# Shaping a nanobody against tubulin-specific chaperone A

The target is bacterial tubulin-specific chaperone A.

Target sequence: MTISDRYREITREVRAFVTGLGEGEEGAENRRFREAGKALATLDELREAVGDIPRIKLESSLTPVLLKAHQKLDQARLLFEEAGEEDRAAKAWELEQKIYRLLNDL

Starting nanobody, numbered sequentially rather than by an antibody scheme: EVQLVESGGGLVQPGRSLTLSCAASGFTFSSYLMGWYRQAPGKQRELVAAIIRSGSLYADSVKGRFTISRDNAKNSIYLQMNSLRPEDTALYYCARFEWGYGTLYKDVWGQGTQVTVSS

Folding the sequences together gives this model.
Amino acid sequence: MTISDRYREITREVRAFVTGLGEGEEGAENRRFREAGKALATLDELREAVGDIPRIKLESSLTPVLLKAHQKLDQARLLFEEAGEEDRAAKAWELEQKIYRLLNDL
Amino acid sequence: EVQLVESGGGLVQPGRSLTLSCAASGFTFSSYLMGWYRQAPGKQRELVAAIIRSGSLYADSVKGRFTISRDNAKNSIYLQMNSLRPEDTALYYCARFEWGYGTLYKDVWGQGTQVTVSS
């Protein structure tokens, strides 16, 4: 998979995670859900353009966005742990690791 | 064994500066994503700054005031904190991020260094 394909796949997985958070709770009302939503929002900023970024520009273009998304997911993970929501914390951690691996492969 | 040891905390007046250090041992330091977190009394732990290679990120509340840096030769990261405010008062933790599976994920944290900003 190309770097842009991996970026889009991660974005889709983060979107699925975030959209699933609102179902039994007032999603935007809780900080842990809002922080996860910020990760998605950050990734979506490049959603349509990532395939057009030249290979030599990928690291400089993607690093700030991926790092911010990683950090928002990590904040959400810590908040899920404090709330006792272990499955959601584990999923946030899994997504962070995928972002981290993409960061290292740039 | 993996260890992270924070230092450099203290009591300072508002507007002053501090530099925190985190010395790492027990792993190949190079390309790991490293960060600083803080926790104030009665609040949840929050990310302050993170660094990977030459890319860095800051919490909005510290942008323009704090700078994270990395010295791979010394296996250390640093947090330069300028223009300190009372709301920066917290226990500051160094962290390394690493892979985990399901509920078996593990962060590596130090014991923290206290920063108190007070008149």

All structures and binding effects here come from a computer model's assessment of the interface, not from measurement.

## 1. G55S

Binder G55, in CDR2, grazes target T63 and L67. What does a small side chain, G55S, do here?

Result: The candidate ranks better, and G55S is kept. Serine grazes the same residues, while binder F97 gains packing against target Q71. The local contacts do not explain the gain, though serine may steady the loop.

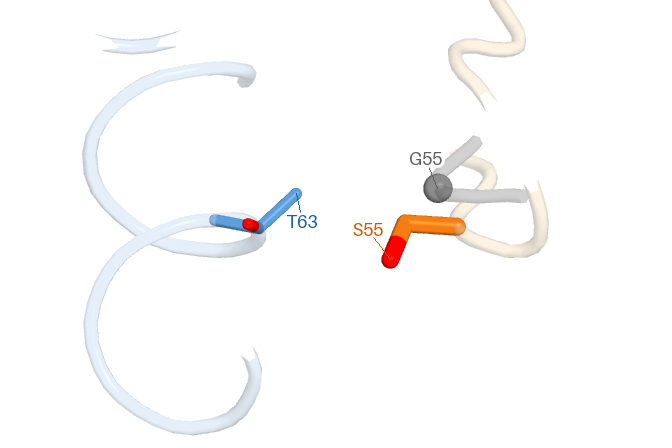
G55S beside target T63, with the old side chain gray, the new one orange and the target blue. In every panel, a dashed line is a polar contact in that particular model; a bond that most other predictions lack is treated as absent in the text.

## 2. L57T/W99L

Binder L57, in CDR2, lies against target L67, K68 and Q71, and binder W99, in CDR3, against target Y100 and R101. How does shrinking both with L57T/W99L fare?

Result: Predicted affinity rises sharply, and both mutations carry forward. T57 keeps the same partners, and L99 adds target Q97. Leucine may fit this helix surface better than a broad ring, but neither mutation is tested alone.

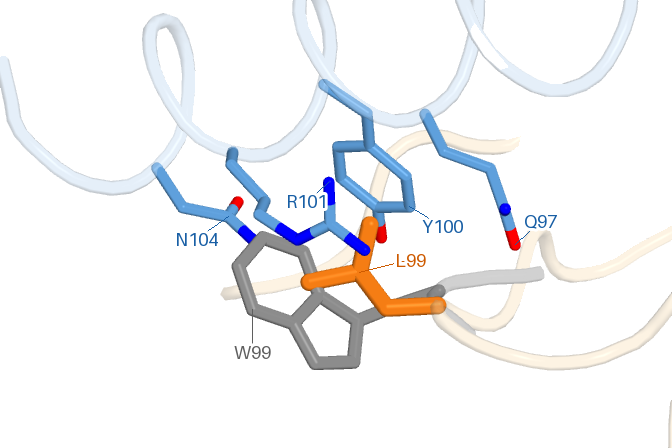
W99L with target Q97, Y100, R101 and N104.

## 3. S55G/Y58P/Y101S

Three binder residues make only glancing contact: S55 with target T63, P64 and L67, Y58 with target Q71, and Y101 with target W93 and Q97. Does S55G/Y58P/Y101S matter?

Result: This candidate ranks far worse and is dropped. The new residues remain peripheral, but binder R53 loses its hydrogen bond to target T63, and binder T57 its packing on target Q71. Flexible glycine and rigid proline may together unsettle CDR2.

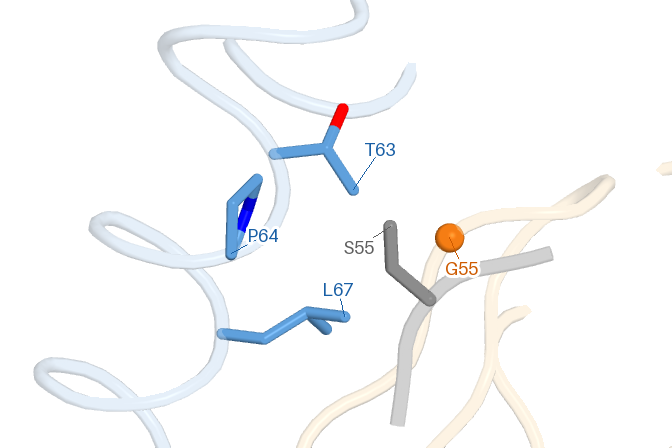
S55G with target T63, P64 and L67.

## 4. R53K/Y101S/K106R

Binder R53, in CDR2, forms a salt bridge with target E59 and hydrogen bonds to target T63 and the L103 backbone. Binder Y101 skims target W93 and Q97, while binder K106 has no stable partner. What follows from R53K/Y101S/K106R?

Result: Computed binding goes down, so nothing is kept. K53 retains the salt bridge but neither hydrogen bond, and S101 and R106 make no lasting contact. Arginine's branched tip probably supplies more than charge.

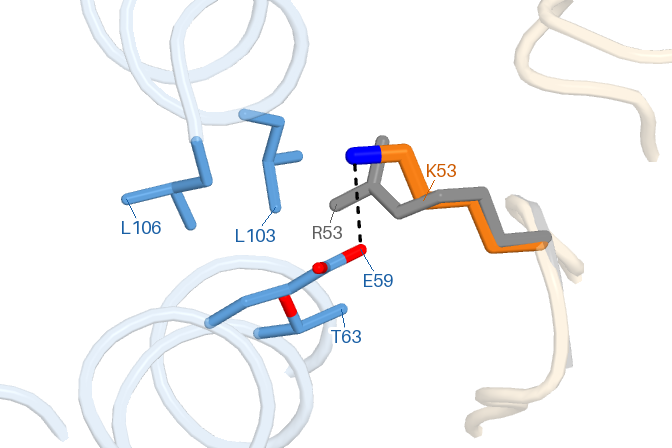
R53K with target E59, T63, L103 and L106.

## 5. S56G/L99V

Binder S56 brushes target L67, and binder L99 rests on target Q97, Y100 and R101. What happens when S56G/L99V trims both?

Result: The candidate is predicted to bind much more weakly and is set aside. G56 still brushes target L67, but V99 no longer packs against target Q97. Valine may be too short, although a looser CDR2 could also contribute.

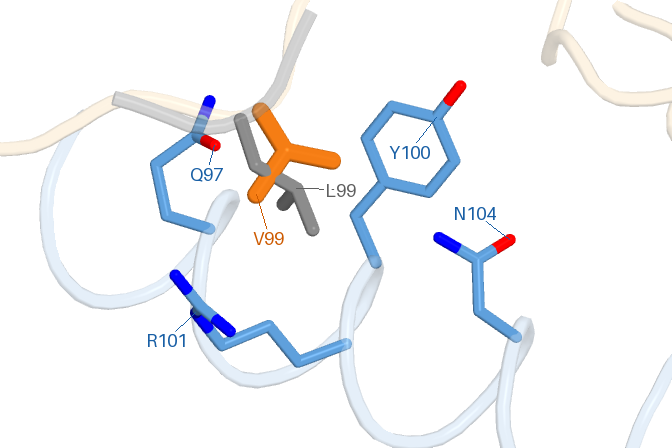
L99V with target Q97, Y100, R101 and N104.

## 6. S55Y/T57L/L99Y

Binder S55 skims target T63, P64 and L67; binder T57 meets target L67, K68 and Q71; binder L99 covers target Q97, Y100 and R101. How do the larger side chains of S55Y/T57L/L99Y compare?

Result: Predicted affinity falls steeply, and the best design so far stands. Y55 spreads over target E59, S60, T63 and P64, L57 keeps the same partners, and Y99 loses target Q97. Reversing T57 and restoring a ring at 99 may outweigh the added packing.

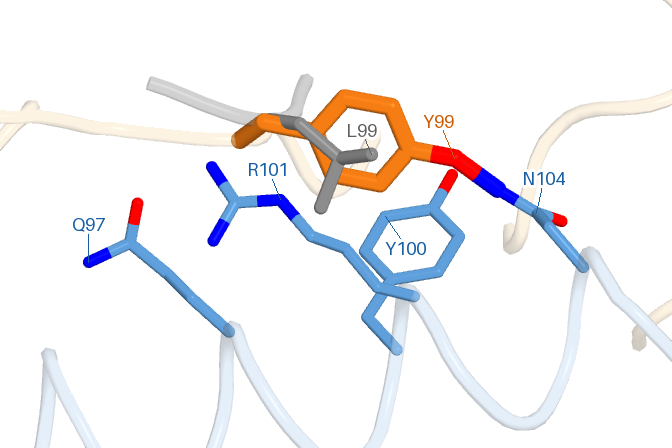
L99Y with target Q97, Y100, R101 and N104.

## 7. Y32A/L33D/A50H

Binder L33, in CDR1, sits against target H70 and Y100, with a backbone hydrogen bond to the latter. Binder Y32 and A50 lightly touch target Y100 and L67, respectively. Where does Y32A/L33D/A50H rank?

Result: It ranks far worse and is discarded. The model cannot place the binder reliably, so no new contacts can be read. Burying aspartate's charge where leucine packed is a plausible cause.

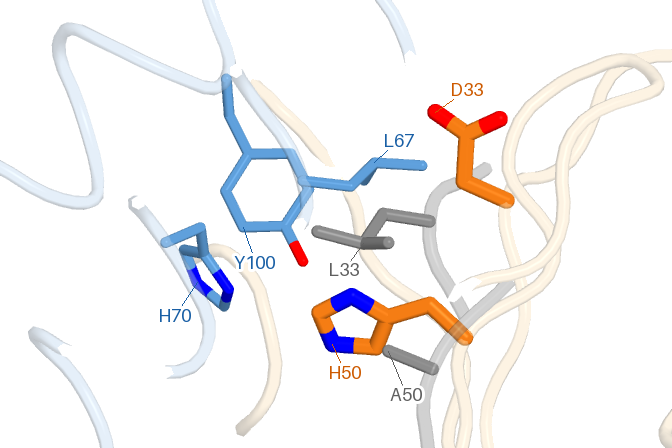
L33D/A50H with target L67, H70 and Y100.

## 8. Y101S/Y105G/D107V

In the best design so far, binder Y101 grazes target W93 and Q97, while its CDR3 neighbors Y105 and D107 have no stable target contact. What does Y101S/Y105G/D107V bring?

Result: Computed binding goes up, and all three mutations are kept. V107 packs against target W93, S101 grazes target R101, and G105 skims target W93 and Q97. Binder G100 and T103 gain backbone hydrogen bonds to target R101 and W93, respectively. Shedding two rings and a charge may let the loop settle closer.

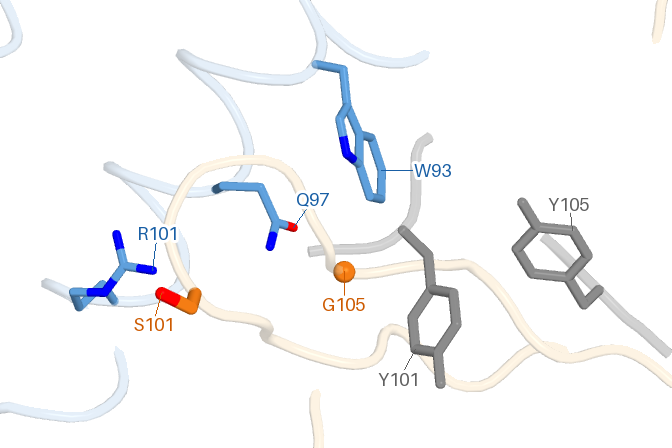
Y101S/Y105G with target W93, Q97 and R101, the old binder overlaid on the new pose.

## 9. E98M/G105L

Binder E98 brushes target Q97 and Y100, and binder G105 brushes target W93 and Q97. How does a more hydrophobic CDR3, E98M/G105L, perform?

Result: Predicted affinity falls, and neither mutation stays. L105 packs against target W93, while M98 only grazes target Y100. Binder T103 loses its backbone bond to target W93, and binder F97 and L99 lose target D74 and Q97, respectively. The added bulk may displace the loop.

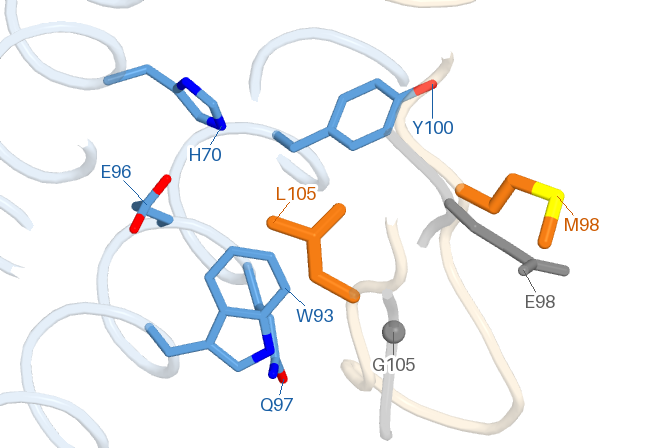
E98M/G105L with target H70, W93, E96, Q97 and Y100.

## 10. I52E/F97D/E98N

Binder I52 nestles against target L67 and L103. Binder F97 contacts target H70, D74 and Y100, and binder E98 skims target Q97 and Y100. What is the effect of I52E/F97D/E98N?

Result: The candidate ranks far worse, has no dependable modelled placement, and is dropped. One new carboxylate would face the target's leucines and the other its acidic D74, both probably unfavorable.

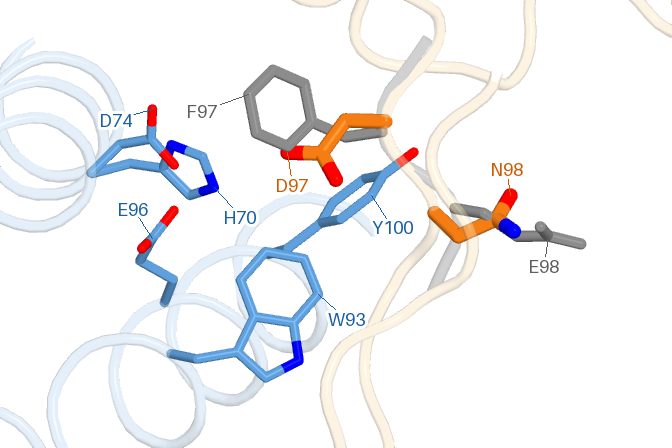
F97D/E98N overlaid on the earlier design's pose, with target H70, D74, W93, E96 and Y100.

## 11. L33Y/F97Y

Binder L33 and F97 share target H70 and Y100, and F97 also reaches target D74. How do two tyrosines, L33Y/F97Y, fare here?

Result: Computed binding goes down sharply, so both are rejected. Y33 adds packing on target L67 and a hydrogen bond to target H70, while Y97 trades target D74 for W93. Binder E46, L47 and T57 each lose some packing, suggesting that the larger side chains shift the binder.

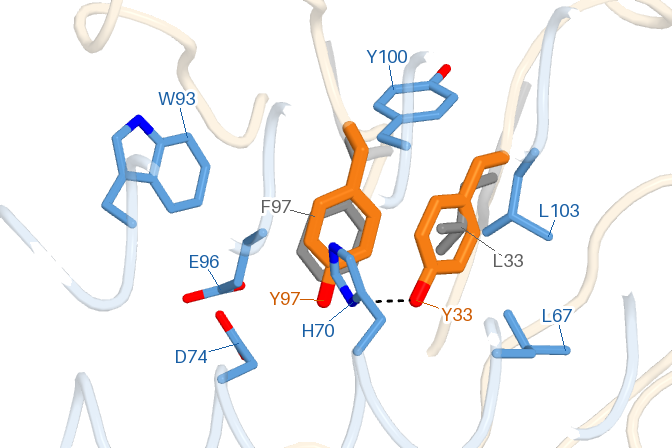
L33Y/F97Y with target L67, H70, D74, W93 and Y100.

## 12. F97M/L99S

Binder F97 lies on target H70, D74 and Y100, and binder L99 on target Q97, Y100 and R101. What about a flexible chain and a small polar one, F97M/L99S?

Result: This pair is predicted to bind far more weakly and is not kept. M97 exchanges target D74 for W93, and S99 holds only target Y100. The loop probably covers this surface less snugly.

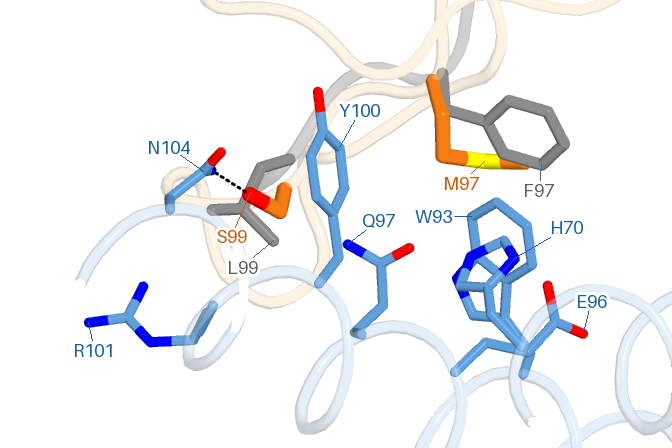
F97M/L99S with target H70, W93, Q97, Y100 and R101.

## 13. L33Q/F97R/G100Q

Binder L33 and F97 both press against target H70 and Y100, while binder G100 makes a backbone hydrogen bond to target R101. What do the long polar side chains of L33Q/F97R/G100Q do?

Result: The candidate ranks far worse, leaving the best design so far unchanged. Its placement is too uncertain to assign contacts. Lost hydrophobic packing is a likely cause, and replacing glycine may also strain the loop.

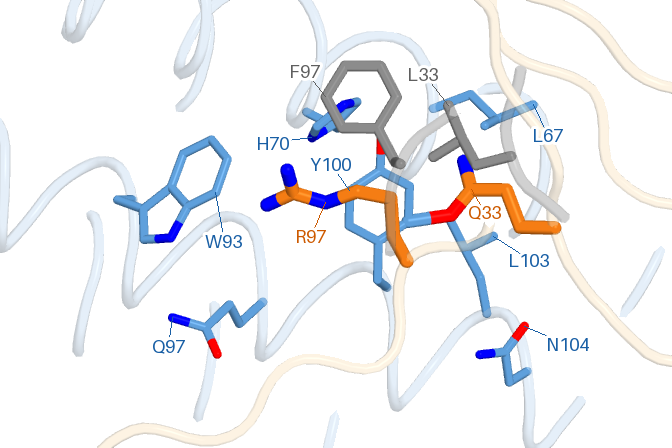
L33Q/F97R with target L67, H70, W93, Q97 and Y100.

## 14. S55R

Binder S55 now rests against target T63, near the target's acidic E59. What does a positive charge, S55R, change?

Result: Predicted affinity stays about the same, and serine remains. R55 forms a salt bridge with target E59 and packs against target S60 and T63. The cost of ordering and desolvating arginine may cancel the gain, especially as binder R53 already pairs with that glutamate.

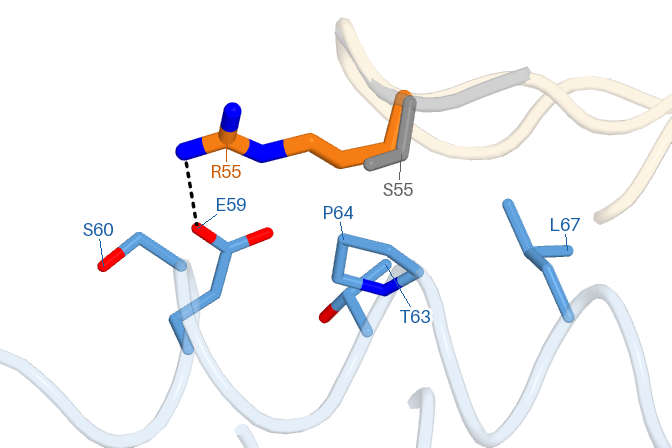
S55R with target E59, S60, T63, P64 and L67.

## 15. L33N/R53Q

Binder L33 meets target H70 and Y100, and binder R53 bonds to target E59, T63 and the L103 backbone. How do two neutral amides, L33N/R53Q, compare?

Result: Computed binding goes far down, no reliable arrangement emerges, and the pair is discarded. Glutamine cannot form a salt bridge and asparagine offers little nonpolar surface, so either could be responsible.

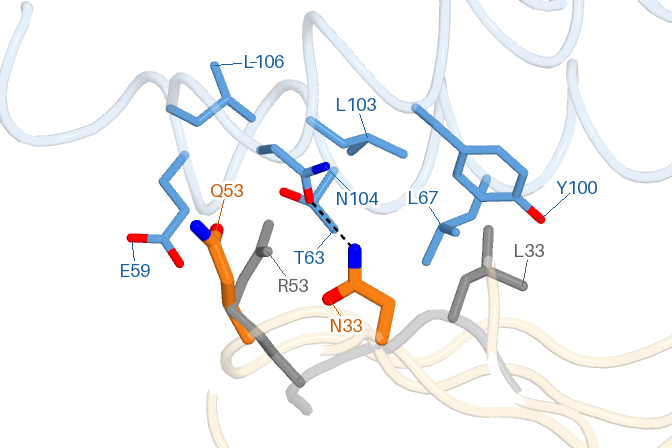
L33N/R53Q with target E59, T63, L67, Y100 and L103.

## 16. L33F/A59P/L99I

Binder L33 contacts target H70 and Y100, binder A59 grazes target Q71, and binder L99 spans target Q97, Y100 and R101. Where do the nonpolar exchanges L33F/A59P/L99I lead?

Result: Predicted affinity falls sharply, and none is kept. F33 adds target L67 and L103 but loses the backbone bond to target Y100. P59 packs against target Q71, and I99 leaves its former partners for target N104. Shape seems to matter beyond hydrophobicity, though proline's effect cannot be separated.

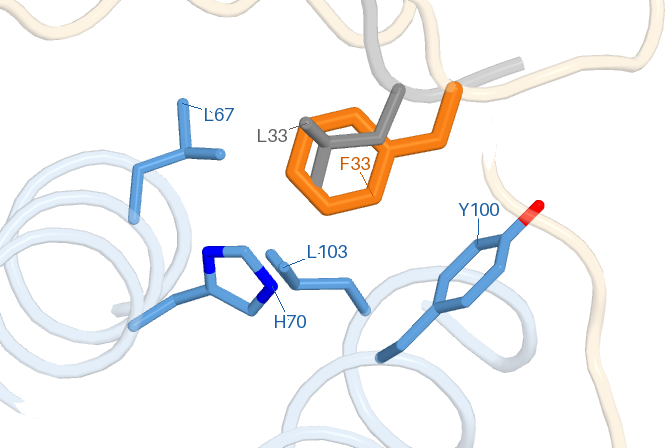
L33F with target L67, H70, Y100 and L103.

## What this target wants from a binder

The best design overall is candidate 8, which carries G55S/L57T/W99L/Y101S/Y105G/D107V and ranks far better than the start.

Final sequence: EVQLVESGGGLVQPGRSLTLSCAASGFTFSSYLMGWYRQAPGKQRELVAAIIRSSSTYADSVKGRFTISRDNAKNSIYLQMNSLRPEDTALYYCARFELGSGTLGKVVWGQGTQVTVSS

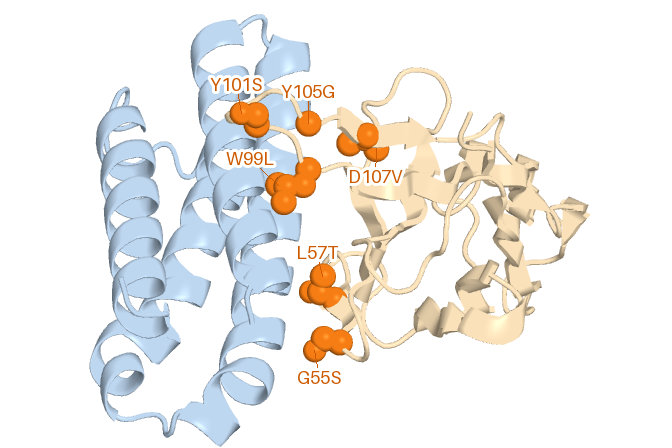
The whole final complex, with the target pale blue, the binder pale orange and side chains that differ from the start as orange spheres.

The predictions favor a closely fitted hydrophobic center: binder L33 and F97 on target H70 and Y100, binder I52 on target L67 and L103, and binder L99 across target Q97, Y100 and R101. Beside it, they favor arginine at binder position 53, linking target E59, T63 and the L103 backbone. Serine suffices at binder position 55, and threonine appears to suit 57.

In CDR3, the favored combination is small residues at 101 and 105, valine at 107 against target W93, and backbone hydrogen bonds from binder G100 and T103. The framework adds polar contacts, untested by mutation: binder Y37 with target D74, binder E46 with target R31, and binder D60 with target K38 and K72.

The predictions disfavor polar or charged replacements in the hydrophobic center, aromatic rings at binder positions 33 and 99, and possibly proline in CDR2. Even close substitutes for binder R53, F97 and L99 appear only in candidates that rank worse. Most of these mutations come in groups, so their individual effects are inferred. Overall, the predictions favor preserving the fit of the whole interface over adding contacts at one position.